Antibody Fv design against a Peptostreptococcaceae eL8/eL30/eS12/Gadd45 domain protein

The target is a ribosomal protein eL8/eL30/eS12/Gadd45 domain-containing protein from Peptostreptococcaceae, possibly a single domain of it. The site is mostly helical, joining the N-terminal helix to two helices later in the chain.

Target sequence: MKSSVLTLLGFAAKSGNLVTGEDALVNEIRRNSLRLLIIAQDASDNTKKKLSDKAKSYGVDFYICFSKDEISRAIGKENRAAVGIKNAEFHKRLKELLGGEPYVKDKGI

Starting Fv: VH: EVQLVESGGGVVQPGRSLRLSCAASGFTSSFGLMHWVRQAPGKGLEWVAVILTDVGVAYYADSVKGRFTISRDNSKSTLYLQMNNLRAEDTAVYYCARTDLGSEYDYYNPSTTLDYWGQGTLVTVSS VL: QSVLTQPPSVSAAPGQKVTISCSGSSSIMGYAGVSWYQQLPGTAPKLLIYDNSKRPSGIPDRFSGSKSGTSATLGITGLQTGDEADYYCGTDDNVGDILVFGGGTKLTVL

A model of the two together, with the target as the first chain:
């Protein structure tokens, strides 16, 4: 399950369908072009609050899951605390995987 | 029974085009990655292209980028590889393969595996 | 150049054990799982091992896999003449292609 989400994030990155970087993510949210946001569990409290508050204000689905290391390695980058999806079909598939069995829930149970 | 069956291989001259097909059957979900992998005679495996079937987004190895196009017709459960401007180095057996995505609970690491393989179709590019 | 390095060949007698290594840089052998494929002569490859060490249904437990650091290993015990094949490792390329393979290892059972 969780490897399927990270694999899809890596594929989204390689295909040019992934947004990363706090400023870029905020800009895409404000433009109403971001459909899904994933924030690392170990992102700073400031980053989590800033991005989640912005996502809530604009009606963007968001999840707090995975570590920065897991996200960064899956997308071939370093030190990435959050990523976003603009593509509707990627959003649909990621939401199906994330909404059914959240990473945090499976890891704690 | 899960099956992948390739067709459309043959002998063609350099610079010409060829279209491969891969018929898929027996899968319970259309959600997955479909790949083309090739193997030149006496050589190893080389990944060529992938498509995420429900999304329709594709990615290519540098060696074929701009010349090959992967596509699918989900209503026919069929994968295609359009190969243009063929070169001698494209001579290979072409396999279609599938990565299952979704419900497997023990997938904790990111990975792309080729869970199912067809038997391959030979493409020979020769003058 | 192959980004995953495998020995070109290994050999052993029936009943013996062999190991086949697969190594690469940390950027290639990172968090992604390693898979192993068996290709019997004249046939398509078949998945043997996924996620470093897991076996699909139908693969006997005399096939095993492990990964440590930037190296993965396929182990085959109780060698049979039917194990004579080419063996390939594969993994996701975190910074390049979606999937890369090792150059392959020919196993001869003598």
């Amino acid at each position: 399950m969780k490897s399927s989400v990270l694999t899809l994030l890596g594929f989204a990155a390689k295909s040019g369908n992934l947004v990363t970087g706090e400023d870029a993510l905020v800009n895409e949210i404000r433009r109403n072009s971001l459909r899904l946001l994933i924030i690392a569990q170990d992102a700073s409290d400031n980053t989590k609050k800033k991005l989640s508050d912005k996502a809530k204000s604009y009606g963007v689905d968001f999840y707090i899951c995975f570590s920065k290391d897991e996200i960064s390695r899956a997308i071939g980058k370093e030190n990435r605390a959050a990523v976003g999806i603009k593509n509707a079909e990627f959003h649909k598939r990621l939401k199906e995987l994330l909404g059914g069995e959240p990473y945090v829930k499976d890891k704690g149970i | 029974e899960v099956q992948l069956v390739e067709s459309g291989g043959g002998v063609v001259q350099p610079g010409r085009s060829l279209r491969l097909s891969c018929a898929a059957s027996g899968f319970t979900s259309s959600f997955g990655l479909m790949h083309w992998v090739r193997q030149a005679p006496g050589k190893g495996l080389e990944w060529v292209a992938v498509i995420l079937t429900d999304v329709g987004v594709a990615y290519y190895a540098d060696s074929v980028k701009g010349r090959f196009t992967i596509s699918r017709d989900n209503s026919k459960s069929t994968l295609y590889l359009q190969m243009n401007n063929l070169r001698a180095e494209d001579t290979a057996v072409y396999y279609c393969a599938r990565t299952d995505l979704g419900s497997e609970y023990d997938y904790y690491n990111p990975s792309t595996t080729l869970d199912y393989w067809g038997q391959g179709t030979l493409v020979t590019v020769s003058s | 150049q192959s980004v995953l390095t495998q020995p070109p060949s290994v050999s052993a007698a029936p009943g013996q054990k062999v190991t086949i290594s697969c190594s690469g840089s940390s950027s290639i052998m990172g968090y992604a799982g390693v898979s192993w494929y068996q290709q019997l002569p004249g046939t398509a490859p078949k998945l043997l091992i996924y996620d470093n060490s897991k076996r699909p249904s139908g693969i006997p437990d005399r096939f095993s896999g492990s990964k440590s650091g930037t190296s993965a290993t396929l182990g085959i015990t109780g060698l049979q003449t039917g194990d004579e094949a080419d063996y390939y490792c594969g993994t996701d390329d975190n910074v390049g292609d979606i999937l890369v393979f090792g150059g392959g290892t020919k196993l001869t059972v003598l």

Numbering is sequential along each chain. H: and L: mark the antibody's heavy and light chains, and unprefixed residues are the target's. All structures here are predicted, and every binding verdict is computed from them rather than measured.

Initially, CDR-H1 and CDR-H2 cover L8, F11, F90 and R93, CDR-H3 lies along L6 to L8, and the light chain meets K14 and R73. Each mutant is built on and compared with the reference, the best design so far.

The first mutant is H:L101H/H:P110N/L:N94D/L:V95Q. In CDR-H3, H:L101 packs against L8 and H:P110 against L6, while in CDR-L3 both L:N94 and L:V95 graze K14. On a quick pass, the set is predicted to hurt binding. No reliable pose emerges. Making two nonpolar contacts polar may be the cost, though no single mutation can be blamed.

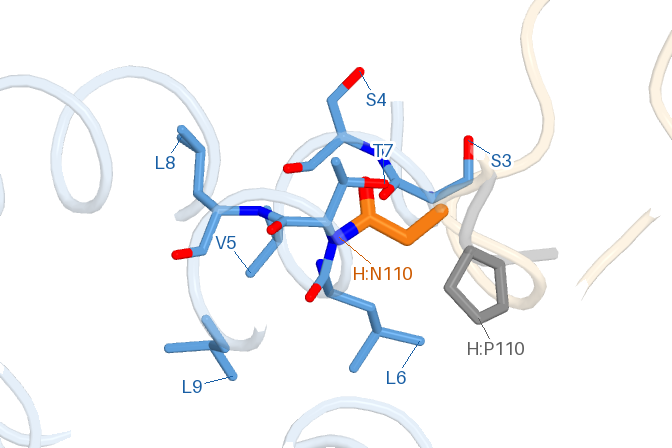
H:P110N overlaid on the reference pose near L6, T7 and L8, with the old side chain gray, the new one orange and the target's residues blue. In every panel, a dashed line is a polar contact in that particular model; the text counts only contacts that most of the models share.

L:I98Y changes a CDR-L3 residue that rests on K14. Once it is introduced, the Fv is predicted to bind neither more tightly nor more weakly. The tyrosine keeps K14 and also reaches F11, so there seems to be room for a ring but little reward.

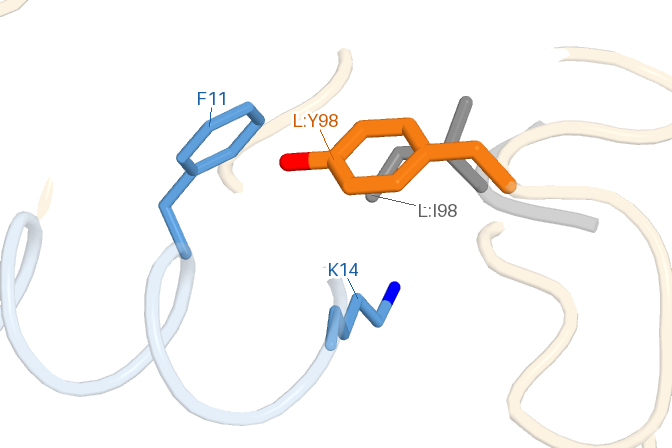
L:I98Y beside F11 and K14.

H:Y107S/L:N94T alters a CDR-H3 tyrosine that only brushes S3 and an asparagine loosely near K14, R73, I75 and G76. The computed verdict is stabilizing for binding, and both mutations enter the reference. H:S107 skims K2 and S3, L:T94 packs against G76, and H:N109 gains a hydrogen bond to R73. Shedding an underused ring may let the loop settle, or the threonine's methyl group may fit better.

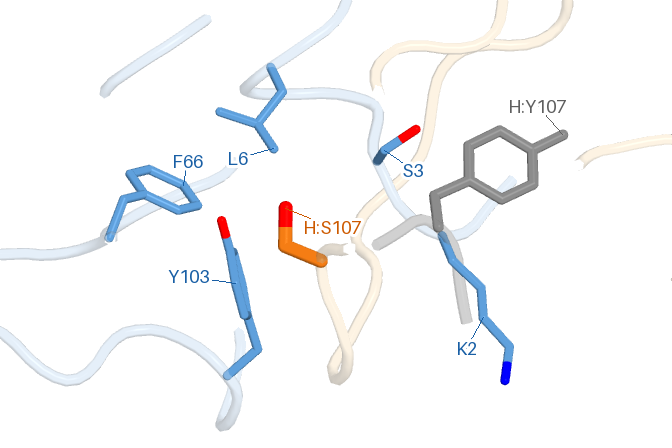
H:Y107S near the target's K2, S3, L6 and F66.

H:S103Y/H:D106F/H:P110W/H:T113F puts aromatics along CDR-H3. H:S103 grazes M1, H:P110 lies against L6 and A74, and the other two make no lasting contact. With these in place, predicted binding is weaker than for the reference. The tryptophan adds R73 and L:D92 forms a salt bridge with K14, but the other new rings find no steady partner and L:T94 leaves G76. The added bulk, or the loss of proline's rigidity, may disturb the loop.

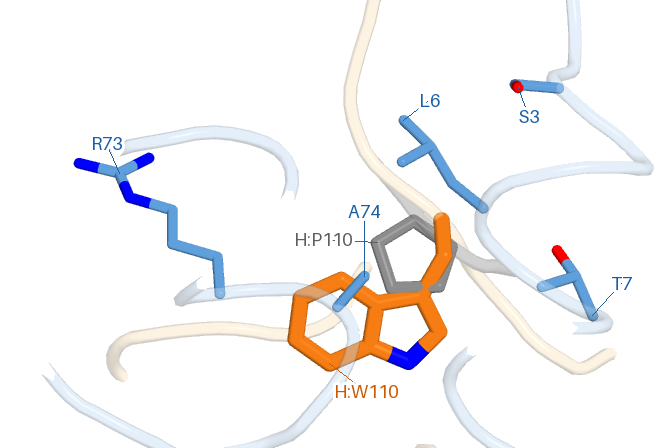
H:P110W among L6, R73 and A74.

H:D100M/L:I98D replaces a CDR-H3 aspartate with no stable target contact and the isoleucine on K14. If tested, this mutant should come out far behind the reference. It has no dependable modelled pose. An acid near lysine looks attractive, but position 98 may need nonpolar surface against the lysine's hydrocarbon stem. Alternatively, H:D100 may support its own loop.

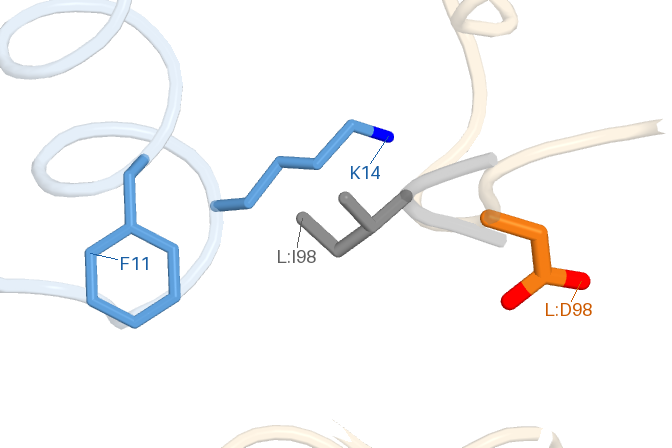
L:I98D overlaid on the reference pose beside F11 and K14.

H:L33I swaps the CDR-H1 leucine that packs against F11 for its isomer. At first look, the prediction is that this hurts binding badly. The complex no longer settles into a trustworthy pose. Isoleucine is similarly hydrophobic but branches nearer the backbone, which suggests that exact shape matters here.

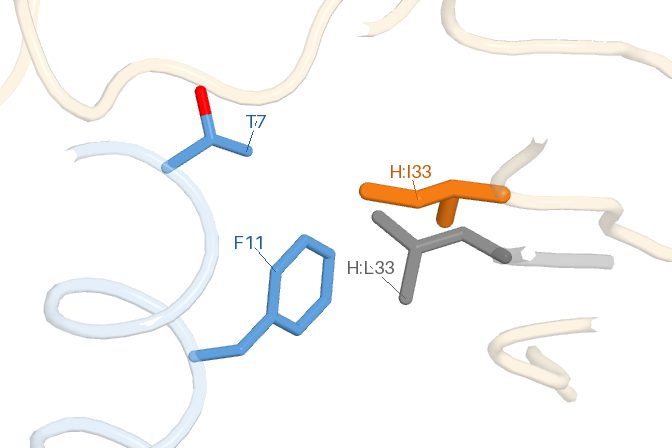
H:L33I near T7 and F11.

H:L52I/L:I98P changes the CDR-H2 leucine spanning L8, F11 and F90, along with the isoleucine on K14. The resulting Fv is expected to be neither a tighter nor a weaker binder. H:I52 gives up L8, and L:P98 trades K14 for F11. H:Y59 gains hydrogen bonds to the backbone of F11 and S15, while H:V57 loses F11, H:N109 loses R73 and L:T94 loses G76. Gains and losses may cancel.

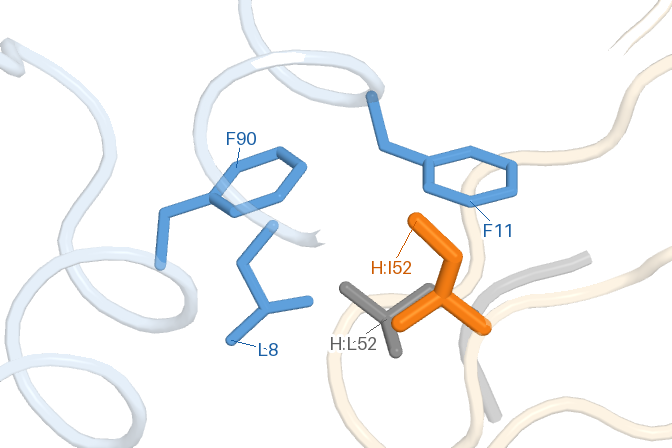
H:L52I facing L8, F11 and F90.

H:V50L/H:G102I enlarges a CDR-H2 valine on F11 and a CDR-H3 glycine whose backbone hydrogen-bonds to S4. The predicted verdict is destabilizing for binding. H:L50 keeps F11, but H:I102 merely brushes S4 and L97, without the hydrogen bond. L:D93 also loses its bond to K14, despite extra packing by H:F31 and H:Y59. Glycine may permit a close approach that isoleucine blocks, though the leucine could share the blame.

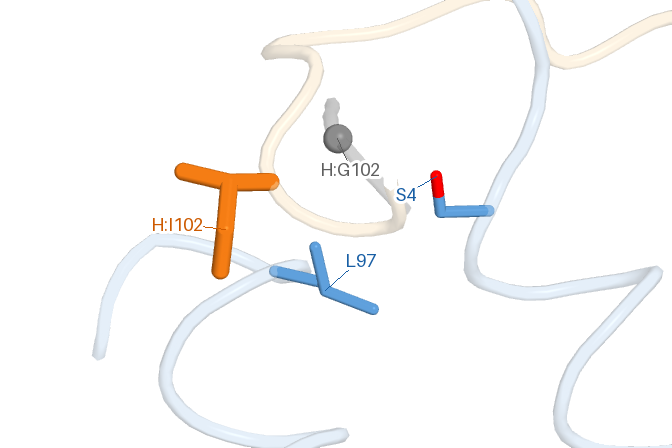
H:G102I near S4 and L97.

In H:F31L/H:Y59F/H:D100E/L:T94I, the outgoing H:F31 rests on R93, H:Y59 on K14 and L:T94 on G76, while H:D100 has no steady partner. With all four in place, predicted binding is about the same as for the reference. H:L31 adds L97, H:F59 spreads over F11, K14 and S15, and the backbone of L:I94 bonds to K14. H:E100 stays unengaged. These fairly conservative swaps apparently preserve the chemistry that matters.

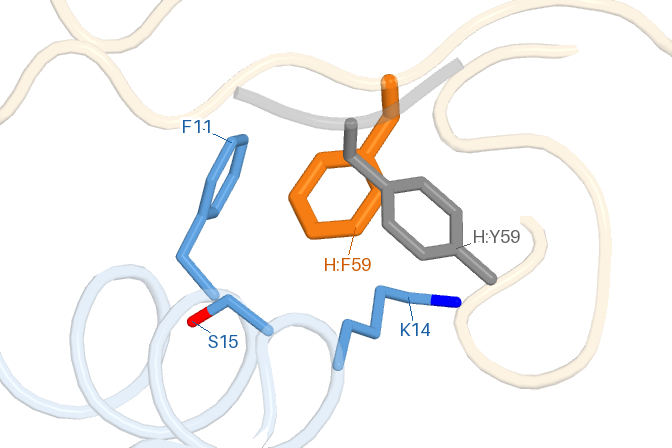
H:Y59F against F11, K14 and S15.

H:L101P changes a leucine that, in the current reference, packs against S4. In a test, it would be expected to finish far behind the reference. The proline only skims S3 and S4, the backbone bond from H:S111 to T7 disappears, and L:T94 leaves G76. Proline restricts the backbone and lacks an amide hydrogen, so it probably reshapes CDR-H3 as well as removing leucine's packing.

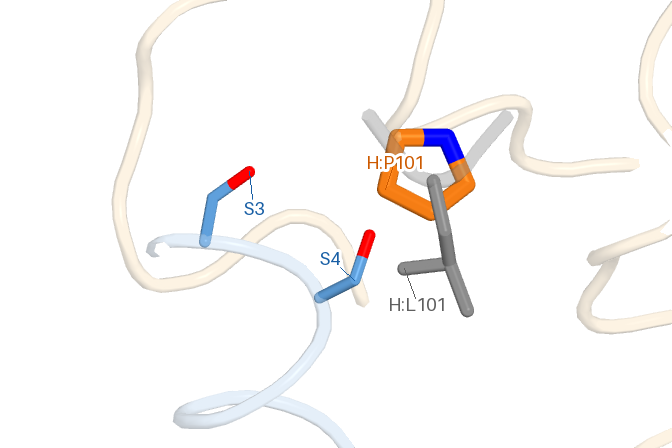
H:L101P near S3 and S4.

H:V57T/H:S107G alters a CDR-H2 valine on F11 and F90 and the serine grazing K2 and S3. A quick read of the prediction makes the pair binding-neutral. H:T57 keeps only F11, and new backbone hydrogen bonds link H:G107 to S3 and L:G30 to R73. These perhaps offset the lost packing of H:D54 on R93 and L:T94 on G76, and the lost bond from H:N109 to R73.

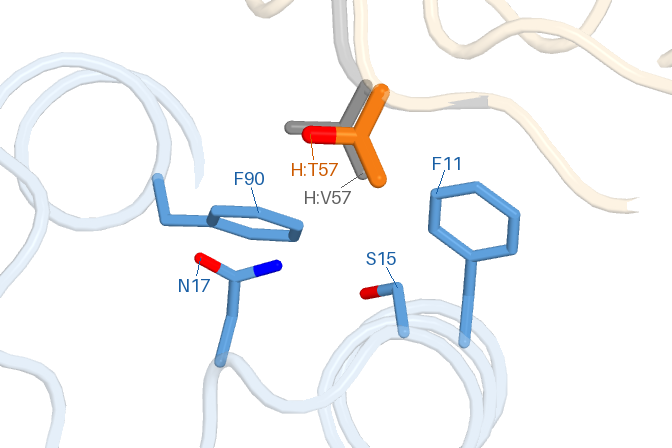
H:V57T near F11, S15 and F90.

H:V55I/H:T112V/L:Y31S/L:D92F touches four loops. H:V55 sits on E89 and F90, H:T112 brushes T7, L:Y31 leans on R73, and L:D92 has no lasting contact. Once these are introduced, the Fv is predicted to become a tighter binder, and all four join the reference. H:I55 extends to R93, H:V112 packs against F11, L:F92 covers T7 and F11, and the backbone of L:S31 bonds to R73. H:Y59 also gains F11 as H:V57 loses it. Fuller burial of F11 is a plausible cause, though the credit belongs to the group.

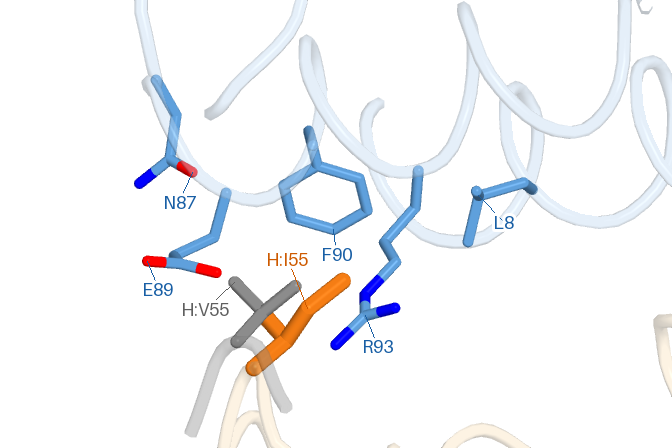
H:V55I beside E89, F90 and R93.

H:Y105S trims a CDR-H3 tyrosine that lightly touches M1, K2 and S3. The modelled verdict is stabilizing for binding, and the serine is carried forward. It touches the same residues just as lightly, so the contacts do not explain the gain. A small polar side chain may simply be easier to accommodate at the target's N-terminus.

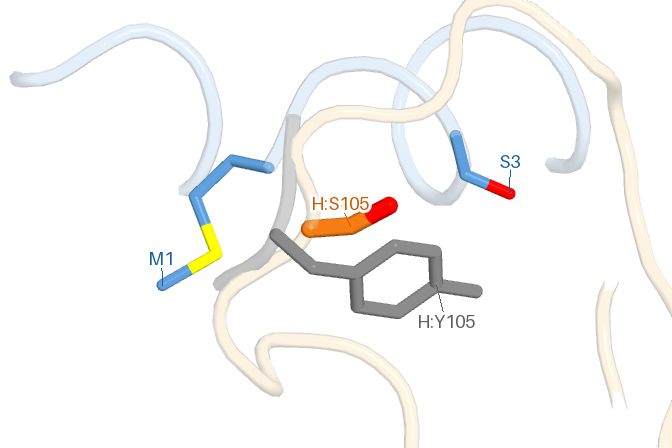
H:Y105S near M1 and S3.

H:F31L/H:L33E/H:Y108I/H:V112D replaces H:F31 on L8 and R93, H:Y108 on K2, F66 and E70, and two residues on F11, H:L33 and H:V112. With these in place, predicted binding is far weaker than for the reference. No convincing pose remains. H:F31L appeared earlier in a neutral mutant, so suspicion falls mainly on burying two acids against F11, although losing the tyrosine may contribute.

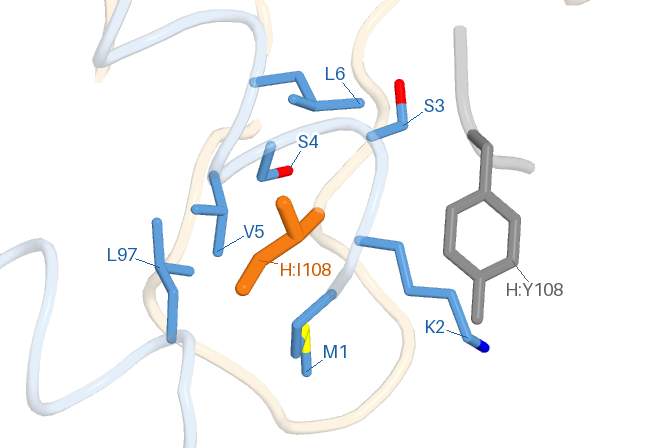
H:Y108I overlaid on the reference pose near K2, S3 and L6.

The best design is therefore the starting Fv plus H:V55I/H:Y105S/H:Y107S/H:T112V/L:Y31S/L:D92F/L:N94T. It has a confidently modelled interface and is predicted to bind far better than the start.

Final Fv: VH: EVQLVESGGGVVQPGRSLRLSCAASGFTSSFGLMHWVRQAPGKGLEWVAVILTDIGVAYYADSVKGRFTISRDNSKSTLYLQMNNLRAEDTAVYYCARTDLGSESDSYNPSVTLDYWGQGTLVTVSS VL: QSVLTQPPSVSAAPGQKVTISCSGSSSIMGSAGVSWYQQLPGTAPKLLIYDNSKRPSGIPDRFSGSKSGTSATLGITGLQTGDEADYYCGTFDTVGDILVFGGGTKLTVL

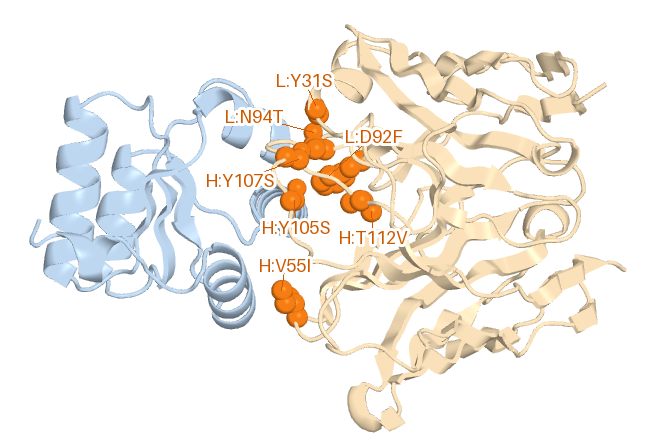
The final complex, with the target pale blue, the Fv pale orange and side chains that differ from the start as orange spheres.

The predictions favor a close nonpolar enclosure of F11, built from H:L33, H:V50, H:L52, H:Y59, H:V112, L:F92 and L:I98. Position H:33 prefers leucine to its isomer, whereas L:98 accepts tyrosine and, in combination, proline. Beside this core, H:F31 and H:I55 add hydrophobic cover across L8, F90 and R93, and H:D54 pairs with the charge of R93. K14 is held by backbone hydrogen bonds from L:D93 through L:G96, with no salt bridge.

Along the N-terminal helix, the models favor a CDR-H3 whose backbone can reach S3, S4 and T7. That means keeping H:L101, H:G102 and H:P110, using small residues at H:105 and H:107, and retaining H:Y108 against K2, F66 and E70. They disfavor proline at H:101 and, judging from combined mutants, acids around F11 and extra aromatic bulk along CDR-H3.